The starting design is a 63-residue minibinder that sits against purine-nucleoside phosphorylase, pairing a strand with one of the target's strands and laying a helix across its helices.

Target: MKALGASRLLLSNAAGCMNMDWKKGDLMLVDDHINLLPEDPLHGPNDSAKGPHFPDMSEAYTSDLKDKIVQMAAELNVELRRGIYAAVQGPNLETAAEYRMLKSLGADAVGMSTVPEVKVANHIGLPCAAISVLTDMCNPDALEPVDIQDIIATARTSEKALISLTLKFLENTHPS

Starting design: QHYFHGLTLAILFNDDPDDDDDLVMAEPHYRGDLDDMDPDDRRVYDAFARMYERILEALRRRR

Co-folded model of the target and the binder:
């Protein structure tokens, strides 16, 4: 990535929302993440200790980029939430108790992506930021089956805001 | 939790003011096996993939 002349990475994903003060279609700037993804599905009995390589993740999502995105959202009059993204393996975390667990850990949104890309970016020193589209509400007190048409409509309400932010992010790209 | 939550859009930017090509690479990426999606999850996935493609089109036209 960096060897190709890239200077910044912007990620977007779709995530379930666990913050009940927010609504479907909101955009959430990822302040930090909780990684619950397995490292390698081919693990042997001793694979849990991959070695001493622990990249510095103290600023996994670049503060300067986050600050600029917040400013851009304000200039565009786009409501932008901020919170913690939890990455999980798959649909196995769908019970009310599991959502309560993720929320008690500090997560505002849950999905199955993004974290591997952020880890690579941090390993190579590439500044990065991520924005989640909150596609569905994961209310542990009122779990509902997914409404496909509602999620598709949610994508449409989020699209204009996300395009505007991405274009403005491109325009405000030169570190001075 | 649904399989369409495995979709990621990644956009790489070039900030060199002397280089007219300020978009290095952009692609939707799915973390998972698309063959595991039921038809309803696939419809949602396709809708988000098309949204991401429209974002990429907007970026390219801006150049």
């Amino acid at each position: 990535m960096k060897a190709l002349g890239a200077s910044r990475l912007l990620l977007s994903n779709a995530a379930g929302c666990m913050n009940m003060d927010w609504k479907k279609g909101d955009l959430m700037l990822v302040d930090d993440h909780i990684n619950l993804l397995p490292e390698d599905p081919l693990h042997g009995p001793n694979d849990s200790a991959k070695g001493p390589h622990f990249p510095d993740m103290s600023e996994a999502y670049t503060s300067d980029l986050k600050d600029k995105i917040v400013q851009m959202a304000a200039e565009l009059n786009v409501e932008l939430r901020r919170g913690i993204y939890a990455a999980v393996q798959g649909p196995n975390l769908e019970t009310a108790a599991e959502y309560r667990m993720l929320k008690s850990l500090g997560a505002d949104a849950v999905g199955m992506s993004t974290v591997p890309e952020v880890k690579v970016a941090n390993h190579i020193g590439l500044p990065c930021a991520a924005i989640s589209v909150l596609t569905d509400m994961c209310n542990p007190d009122a779990l509902e089956p997914v409404d496909i048409q509602d999620i598709i409509a949610t994508a449409r309400t989020s699209e204009k805001a996300l395009i505007s932010l991405t274009l403005k992010f491109l325009e405000n790209t030169h570190p001075s | 939790q649904h399989y369409f939550h495995g979709l990621t859009l990644a956009i790489l930017f070039n900030d060199d003011p002397d280089d007219d090509d300020d978009l290095v690479m952009a692609e939707p990426h799915y973390r998972g096996d698309l063959d595991d999606m039921d038809p309803d999850d696939r419809r949602v996935y396709d809708a988000f993939a098309r949204m991401y493609e429209r974002i990429l089109e907007a970026l390219r036209r801006r150049r």

The binder's L9, I11 and F13 make backbone hydrogen bonds along the target's S7 to S12. Its helix rests F48, M51, I55 and L59 on a largely nonpolar surface, and its N-terminal loop reaches the target's M112 and D136. All structures here are computed, and every statement about binding comes from a predicted assessment of the interface, not a measurement. Each round mutates the running best and is compared with it.

Round 1 is I55V, in the binder's helix, where isoleucine lies against the target's L162, I163 and T166. After this mutation, the binder shows a predicted gain in affinity, so V55 is carried forward. Valine keeps L162 and I163 but loses T166 in this model, while the binder's H5 picks up hydrogen bonds to the target's G16 and E94. A smaller nonpolar side chain may let the binder settle more comfortably.

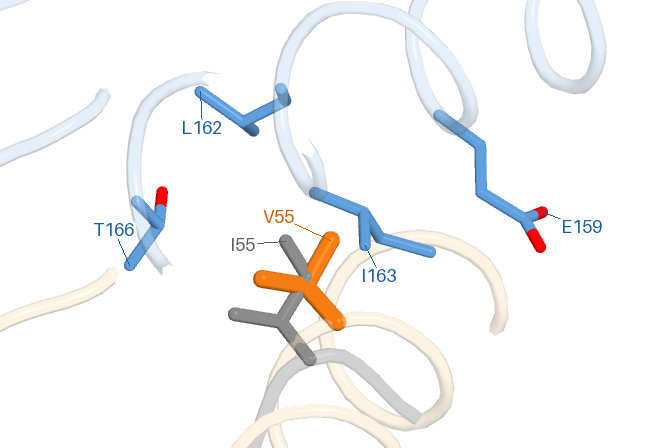
I55V near the target's L162, I163 and T166, with the old side chain gray, the new one orange and target residues blue. In every panel, a dashed line is a polar contact in that particular model; the text counts only contacts that most of the models share.

Round 2 combines F4W and H29K. In the running best, loop residue F4 touches the target's D136, and strand residue H29 grazes its E117. The predicted verdict is improved binding, and both are kept. W4 hydrogen-bonds to the target's T135 and rests against V146, while K29 has no lasting contact. Tryptophan's larger ring and hydrogen-bond donor offer a plausible explanation, though the mutations are not tested separately.

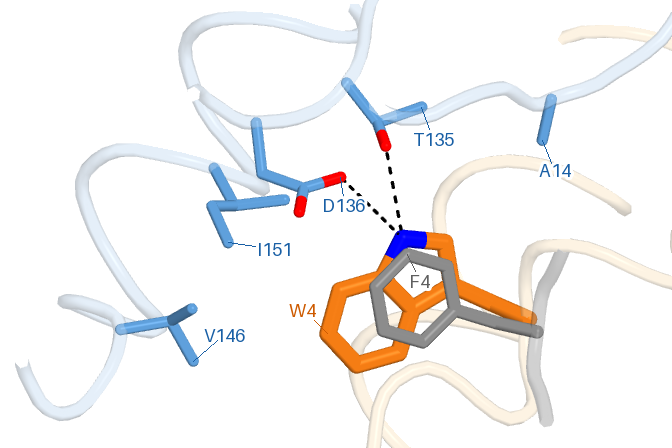
F4W with the target's T135, D136, V146 and I151.

Round 3 makes F48M and Y52V in the helix. F48 covers the target's V133, T135, I151 and A155, while Y52 hydrogen-bonds to its S12 and the backbone of N13. Predicted binding after this pair is greatly reduced, and it is dropped. M48 retains only A155, and V52 has no persistent contact. Removing both aromatic rings probably hollows out the middle of the interface.

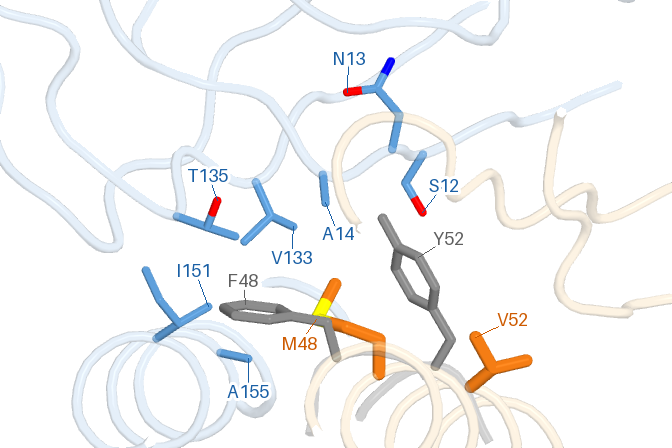
F48M and Y52V with the target's S12, N13, V133, I151 and A155.

Round 4 pairs I11M with M51I. The binder's I11 makes a backbone hydrogen bond to the target's L10, and M51 reaches the target's V133, A155, S158 and E159. Benchmarked against the running best, the variant ranks lower for predicted binding and is set aside. M11 preserves the backbone bond and adds packing with the target's L10 and T166, but I51 loses V133 and S158. Branched isoleucine may lack the reach of methionine, though either mutation could be responsible.

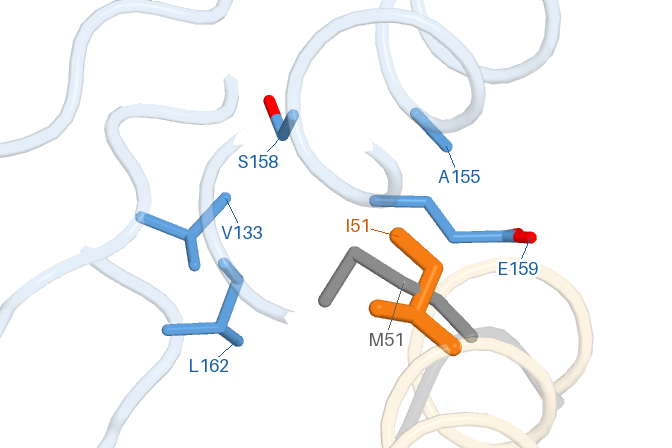
M51I with the target's V133, A155, S158 and E159.

Round 5 tries H2K and V44M. Loop residue H2 hydrogen-bonds to the target's E94 and Y99, and helix residue V44 touches its I148 and I151. These changes leave the binder's predicted affinity about the same, so the running best stays. K2 keeps Y99 and trades E94 for a salt bridge with the target's D136, while M44 adds the target's V146. Contacts lost by the binder's H5 and F48 may offset these additions.

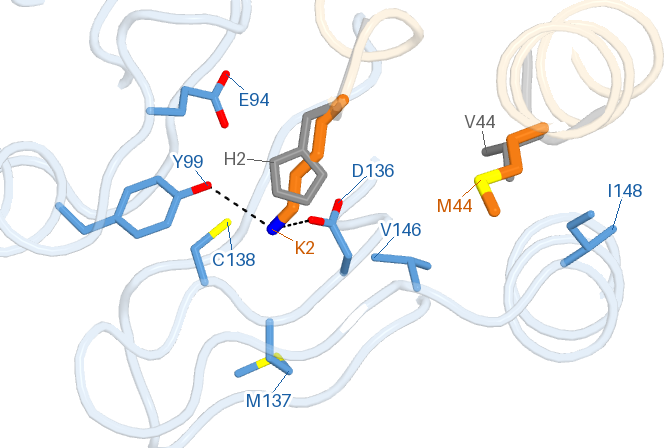
H2K and V44M with the target's E94, Y99, D136, V146 and I148.

Round 6 makes Q1G and H5R in the N-terminal loop. Q1 only brushes the target's P91, whereas H5 hydrogen-bonds to its E94, D136 and the backbones of G16 and M112. With these mutations, the binder is expected to gain affinity, and the variant becomes the running best. G1 makes little contact. R5 keeps the M112 backbone bond, forms salt bridges with E94 and D136, and hydrogen-bonds to the target's Y99. A long, positive side chain suits this acidic spot and is the likelier contributor, although Q1G may help too.

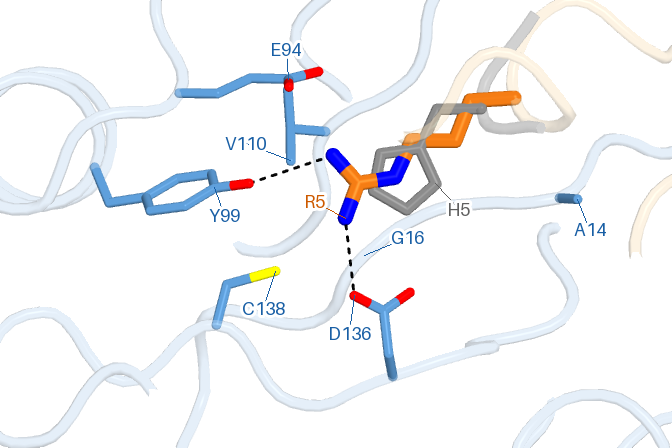
H5R with the target's E94, Y99, V110 and D136.

Round 7 combines L9M and D15Y. The binder's L9 pairs through its backbone with the target's S12. Just past the strand, D15 forms a salt bridge with the target's R8 and a backbone bond with A6. The computed verdict is sharply reduced binding, so neither is kept. M9 maintains the pairing, but Y15 gives up both interactions and touches the target's P175 instead. Losing the acid beside R8 may unfasten this end of the strand.

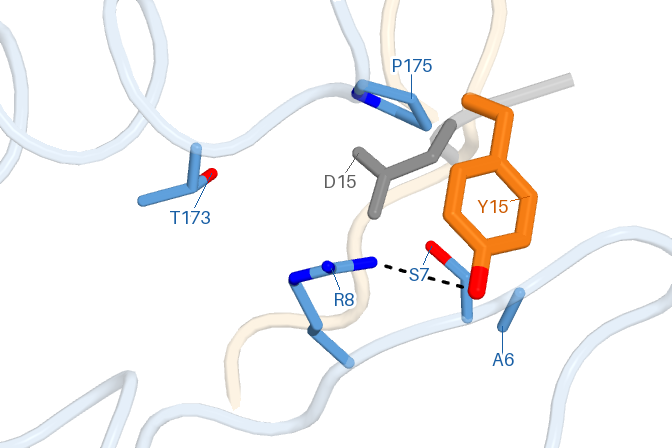
D15Y with the target's A6, R8, T173 and P175.

Round 8 tries H2R and N14T. H2 now hydrogen-bonds to the target's E94 and touches V146, while N14, at the strand's end, grazes the target's A6. Binding after these mutations is predicted to fall, and they are discarded. R2 forms salt bridges with the target's E94 and D136, and T14 hydrogen-bonds to the backbone of its G5. Meanwhile the binder's R5 loses its bond to the target's Y99, suggesting that the arginines may compete for one site.

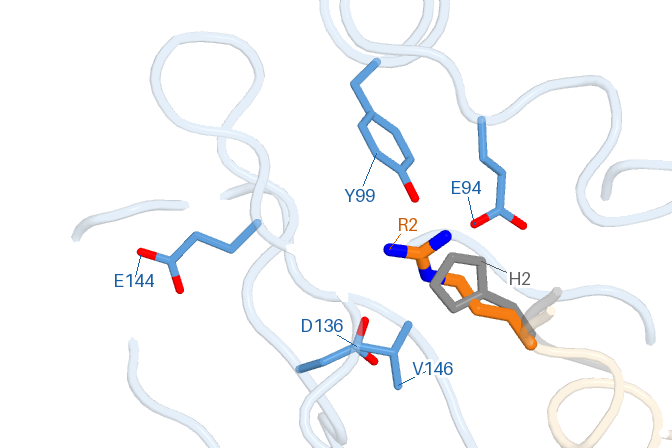
H2R with the target's E94, Y99, D136 and V146.

Round 9 makes D21S in a loop and E57D in the helix, where neither original residue holds a contact with the target. Against the running best, the variant ranks lower in predicted binding and is dropped. The replacements make no lasting contact either, although the binder's D15 loses its hold on the target's A6. Local contacts do not explain this result.

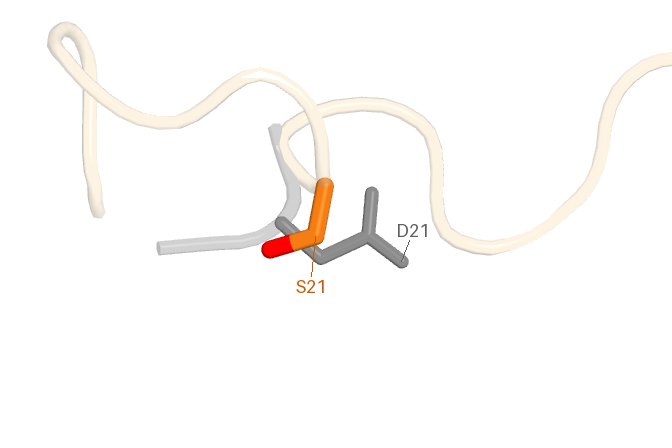
D21S, with no target residue close enough to be drawn.

Round 10 tests H2R alone, replacing the histidine that meets the target's E94 and V146. The change decreases the binder's predicted affinity, so H2 stays. R2 forms a salt bridge with the target's D136 but loses both earlier partners. Since the binder's R5 already engages D136, another arginine may add little in exchange for what histidine supplied.

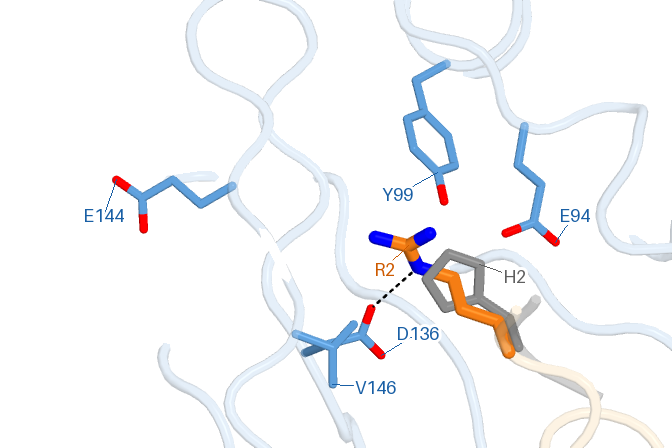
H2R with the target's E94, D136 and V146.

Round 11 pairs Y52F with L59A in the helix. Y52 hydrogen-bonds to the target's S12 and N13, and L59 lies on its T166, L167 and L170. After these mutations, the binder shows a large predicted loss in affinity, and both are dropped. F52 still packs in place but cannot make the hydrogen bonds, while A59 only skims L167 and L170. Giving up a polar anchor and nonpolar packing together probably accounts for the loss.

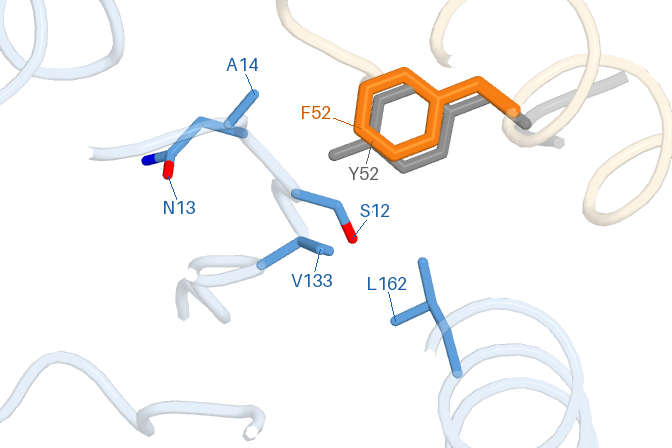
Y52F with the target's S12, N13 and L162.

Round 12 isolates N14T, at a position that lightly touches the target's A6. The predicted verdict is greatly reduced binding, so N14 remains. T14 again bonds to the backbone of the target's G5, while the binder's D15 loses its backbone bond to A6. Branched threonine may distort the exit from the strand, but the contacts do not explain the size of the loss. It exceeds the loss with H2R also present, so these effects do not simply add.

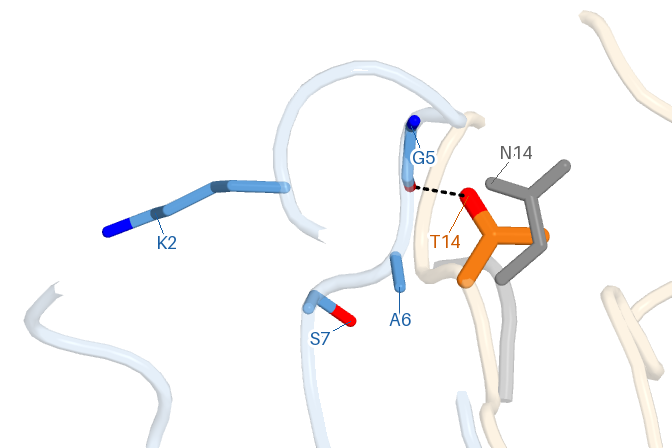
N14T with the target's G5, A6 and S7.

Round 13 combines R5H and D16Y. R5 bridges the target's E94 and D136, and loop residue D16 brushes its A6. Modelled binding after this pair is reduced, and the running best stands. H5 reaches both acids with hydrogen bonds in place of salt bridges and misses the target's Y99, while Y16 touches the target's G5. This fits a preference for arginine at position 5, though D16Y may share the blame.

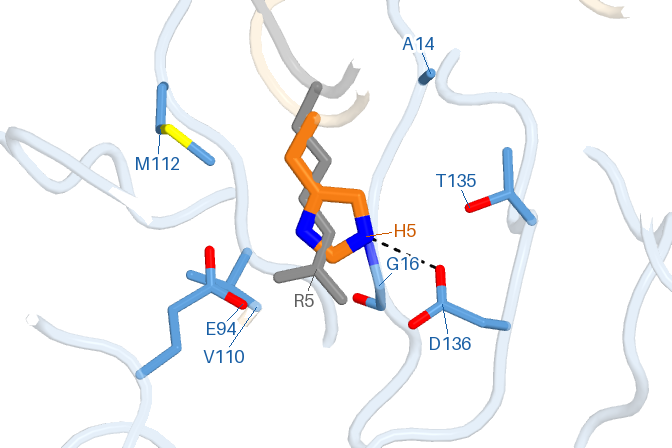
R5H with the target's G16, E94, M112 and D136.

Round 14 joins H2R with L59A. H2 contacts the target's E94 and V146, and L59 its T166, L167 and L170. Compared with the running best, the variant ranks lower for predicted binding and is not kept. R2 bridges E94 and the target's D136, the binder's R5 again loses the target's Y99, and A59 makes little contact. H2R alone already gives a predicted loss, so the cost of L59A is unclear here.

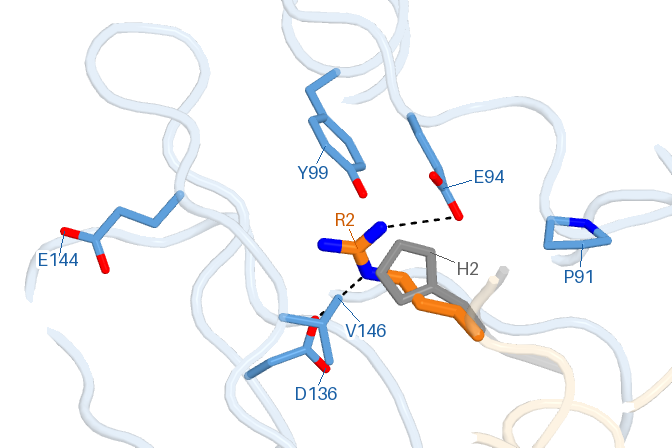
H2R with the target's E94, Y99, D136 and V146.

Round 15 makes R5Q and F48M. R5 engages the target's E94, Y99 and D136, while F48 spans its V133, T135, I151, T154 and A155. Together the changes lower the binder's expected affinity, and they are discarded. Neutral Q5 keeps the backbone bond to the target's M112 but loses the salt bridges. M48 holds V133 and T135 and adds the target's A14, yet leaves I151, T154 and A155. Either loss could matter.

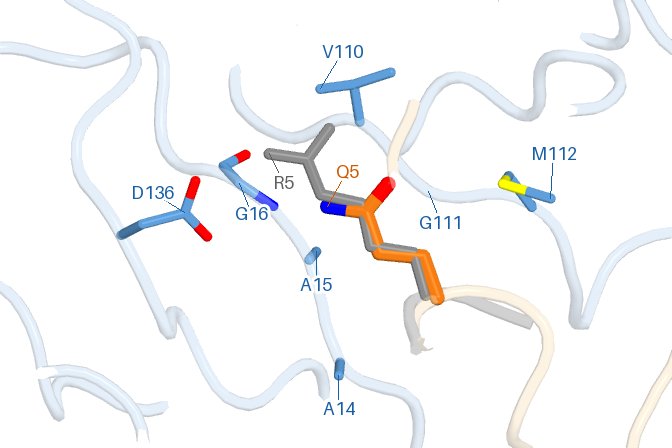
R5Q with the target's G111, M112 and D136.

Round 16 tests Y52F alone, removing the hydroxyl that bonds to the target's S12 and the backbone of N13. After this mutation, the binder has a predicted loss in affinity, so Y52 stays. F52 still packs against the target's S12, N13 and L162, which points to the hydrogen bonds as the missing ingredient. The drop is smaller than in round 11, suggesting that L59 contributes as well.

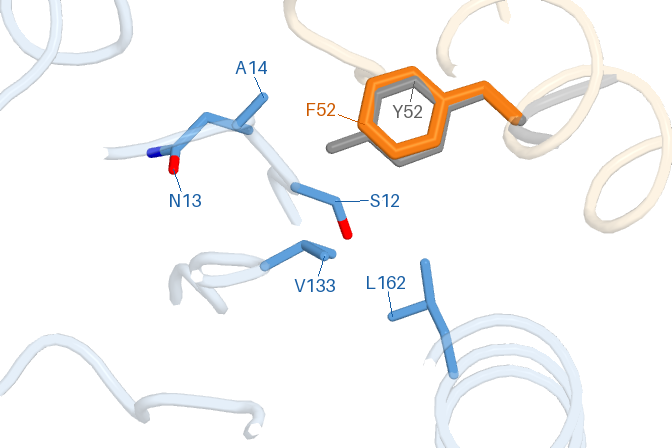
Y52F with the target's S12, N13 and L162.

Round 17 is D22R, at a loop position that touches the target's L170. The computed verdict is reduced binding, and D22 is retained. R22 leaves L170 for the target's H174. The longer, oppositely charged side chain may fit this edge poorly, but the contacts give no firm reason.

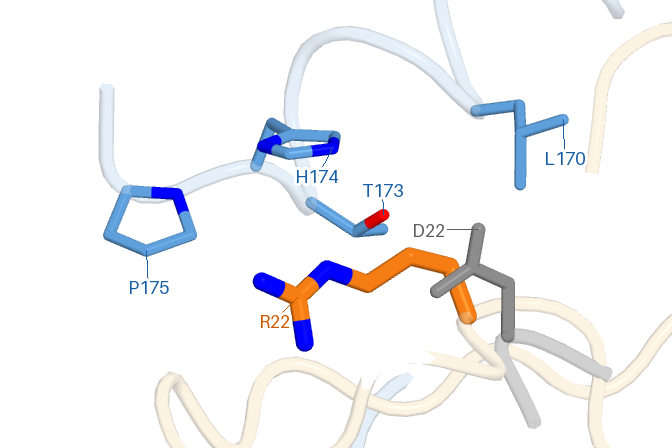
D22R with the target's L170, T173 and H174.

The overall best is the design from round 6, carrying Q1G, F4W, H5R, H29K and I55V. Its predicted binding is far better than that of the start, and its interface is modelled with confidence.

Final design: GHYWRGLTLAILFNDDPDDDDDLVMAEPKYRGDLDDMDPDDRRVYDAFARMYERVLEALRRRR

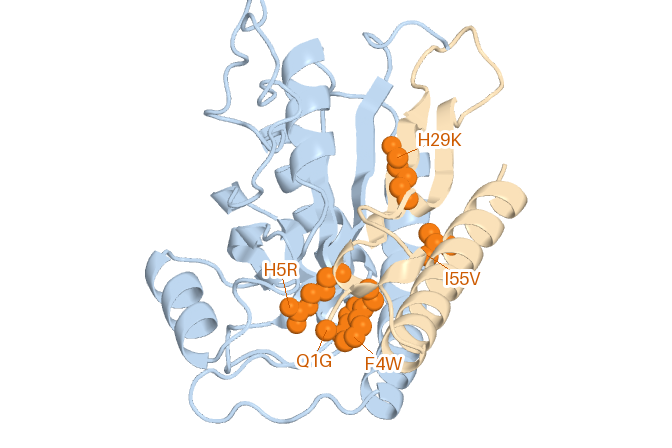
The whole final complex, with the target pale blue, the binder pale orange and side chains that differ from the start as orange spheres.

For this target, the predictions favor a binder anchored by its loop, strand and helix together. In the loop, they favor arginine at position 5 between the target's E94 and D136, supported by histidine at 2 and tryptophan at 4, although the evidence for positions 4 and 5 comes from paired mutations. Along the strand, they favor backbone pairing through binder positions 9, 11 and 13, followed by asparagine at 14 and probably an acid at 15 facing the target's R8.

On the helix, the clearest predicted preferences are tyrosine at 52, with its hydroxyl on the target's S12 and N13, and a compact valine at 55. Less directly, the models support a broad aromatic ring at 48, a long flexible side chain at 51 and leucine at 59 to cover the target's nonpolar surface. They argue against arginine at 2 or 22, threonine at 14, and stripping the helix of its rings or hydroxyl. They also caution against treating a new salt bridge as an automatic gain, or a position with little contact as free to change.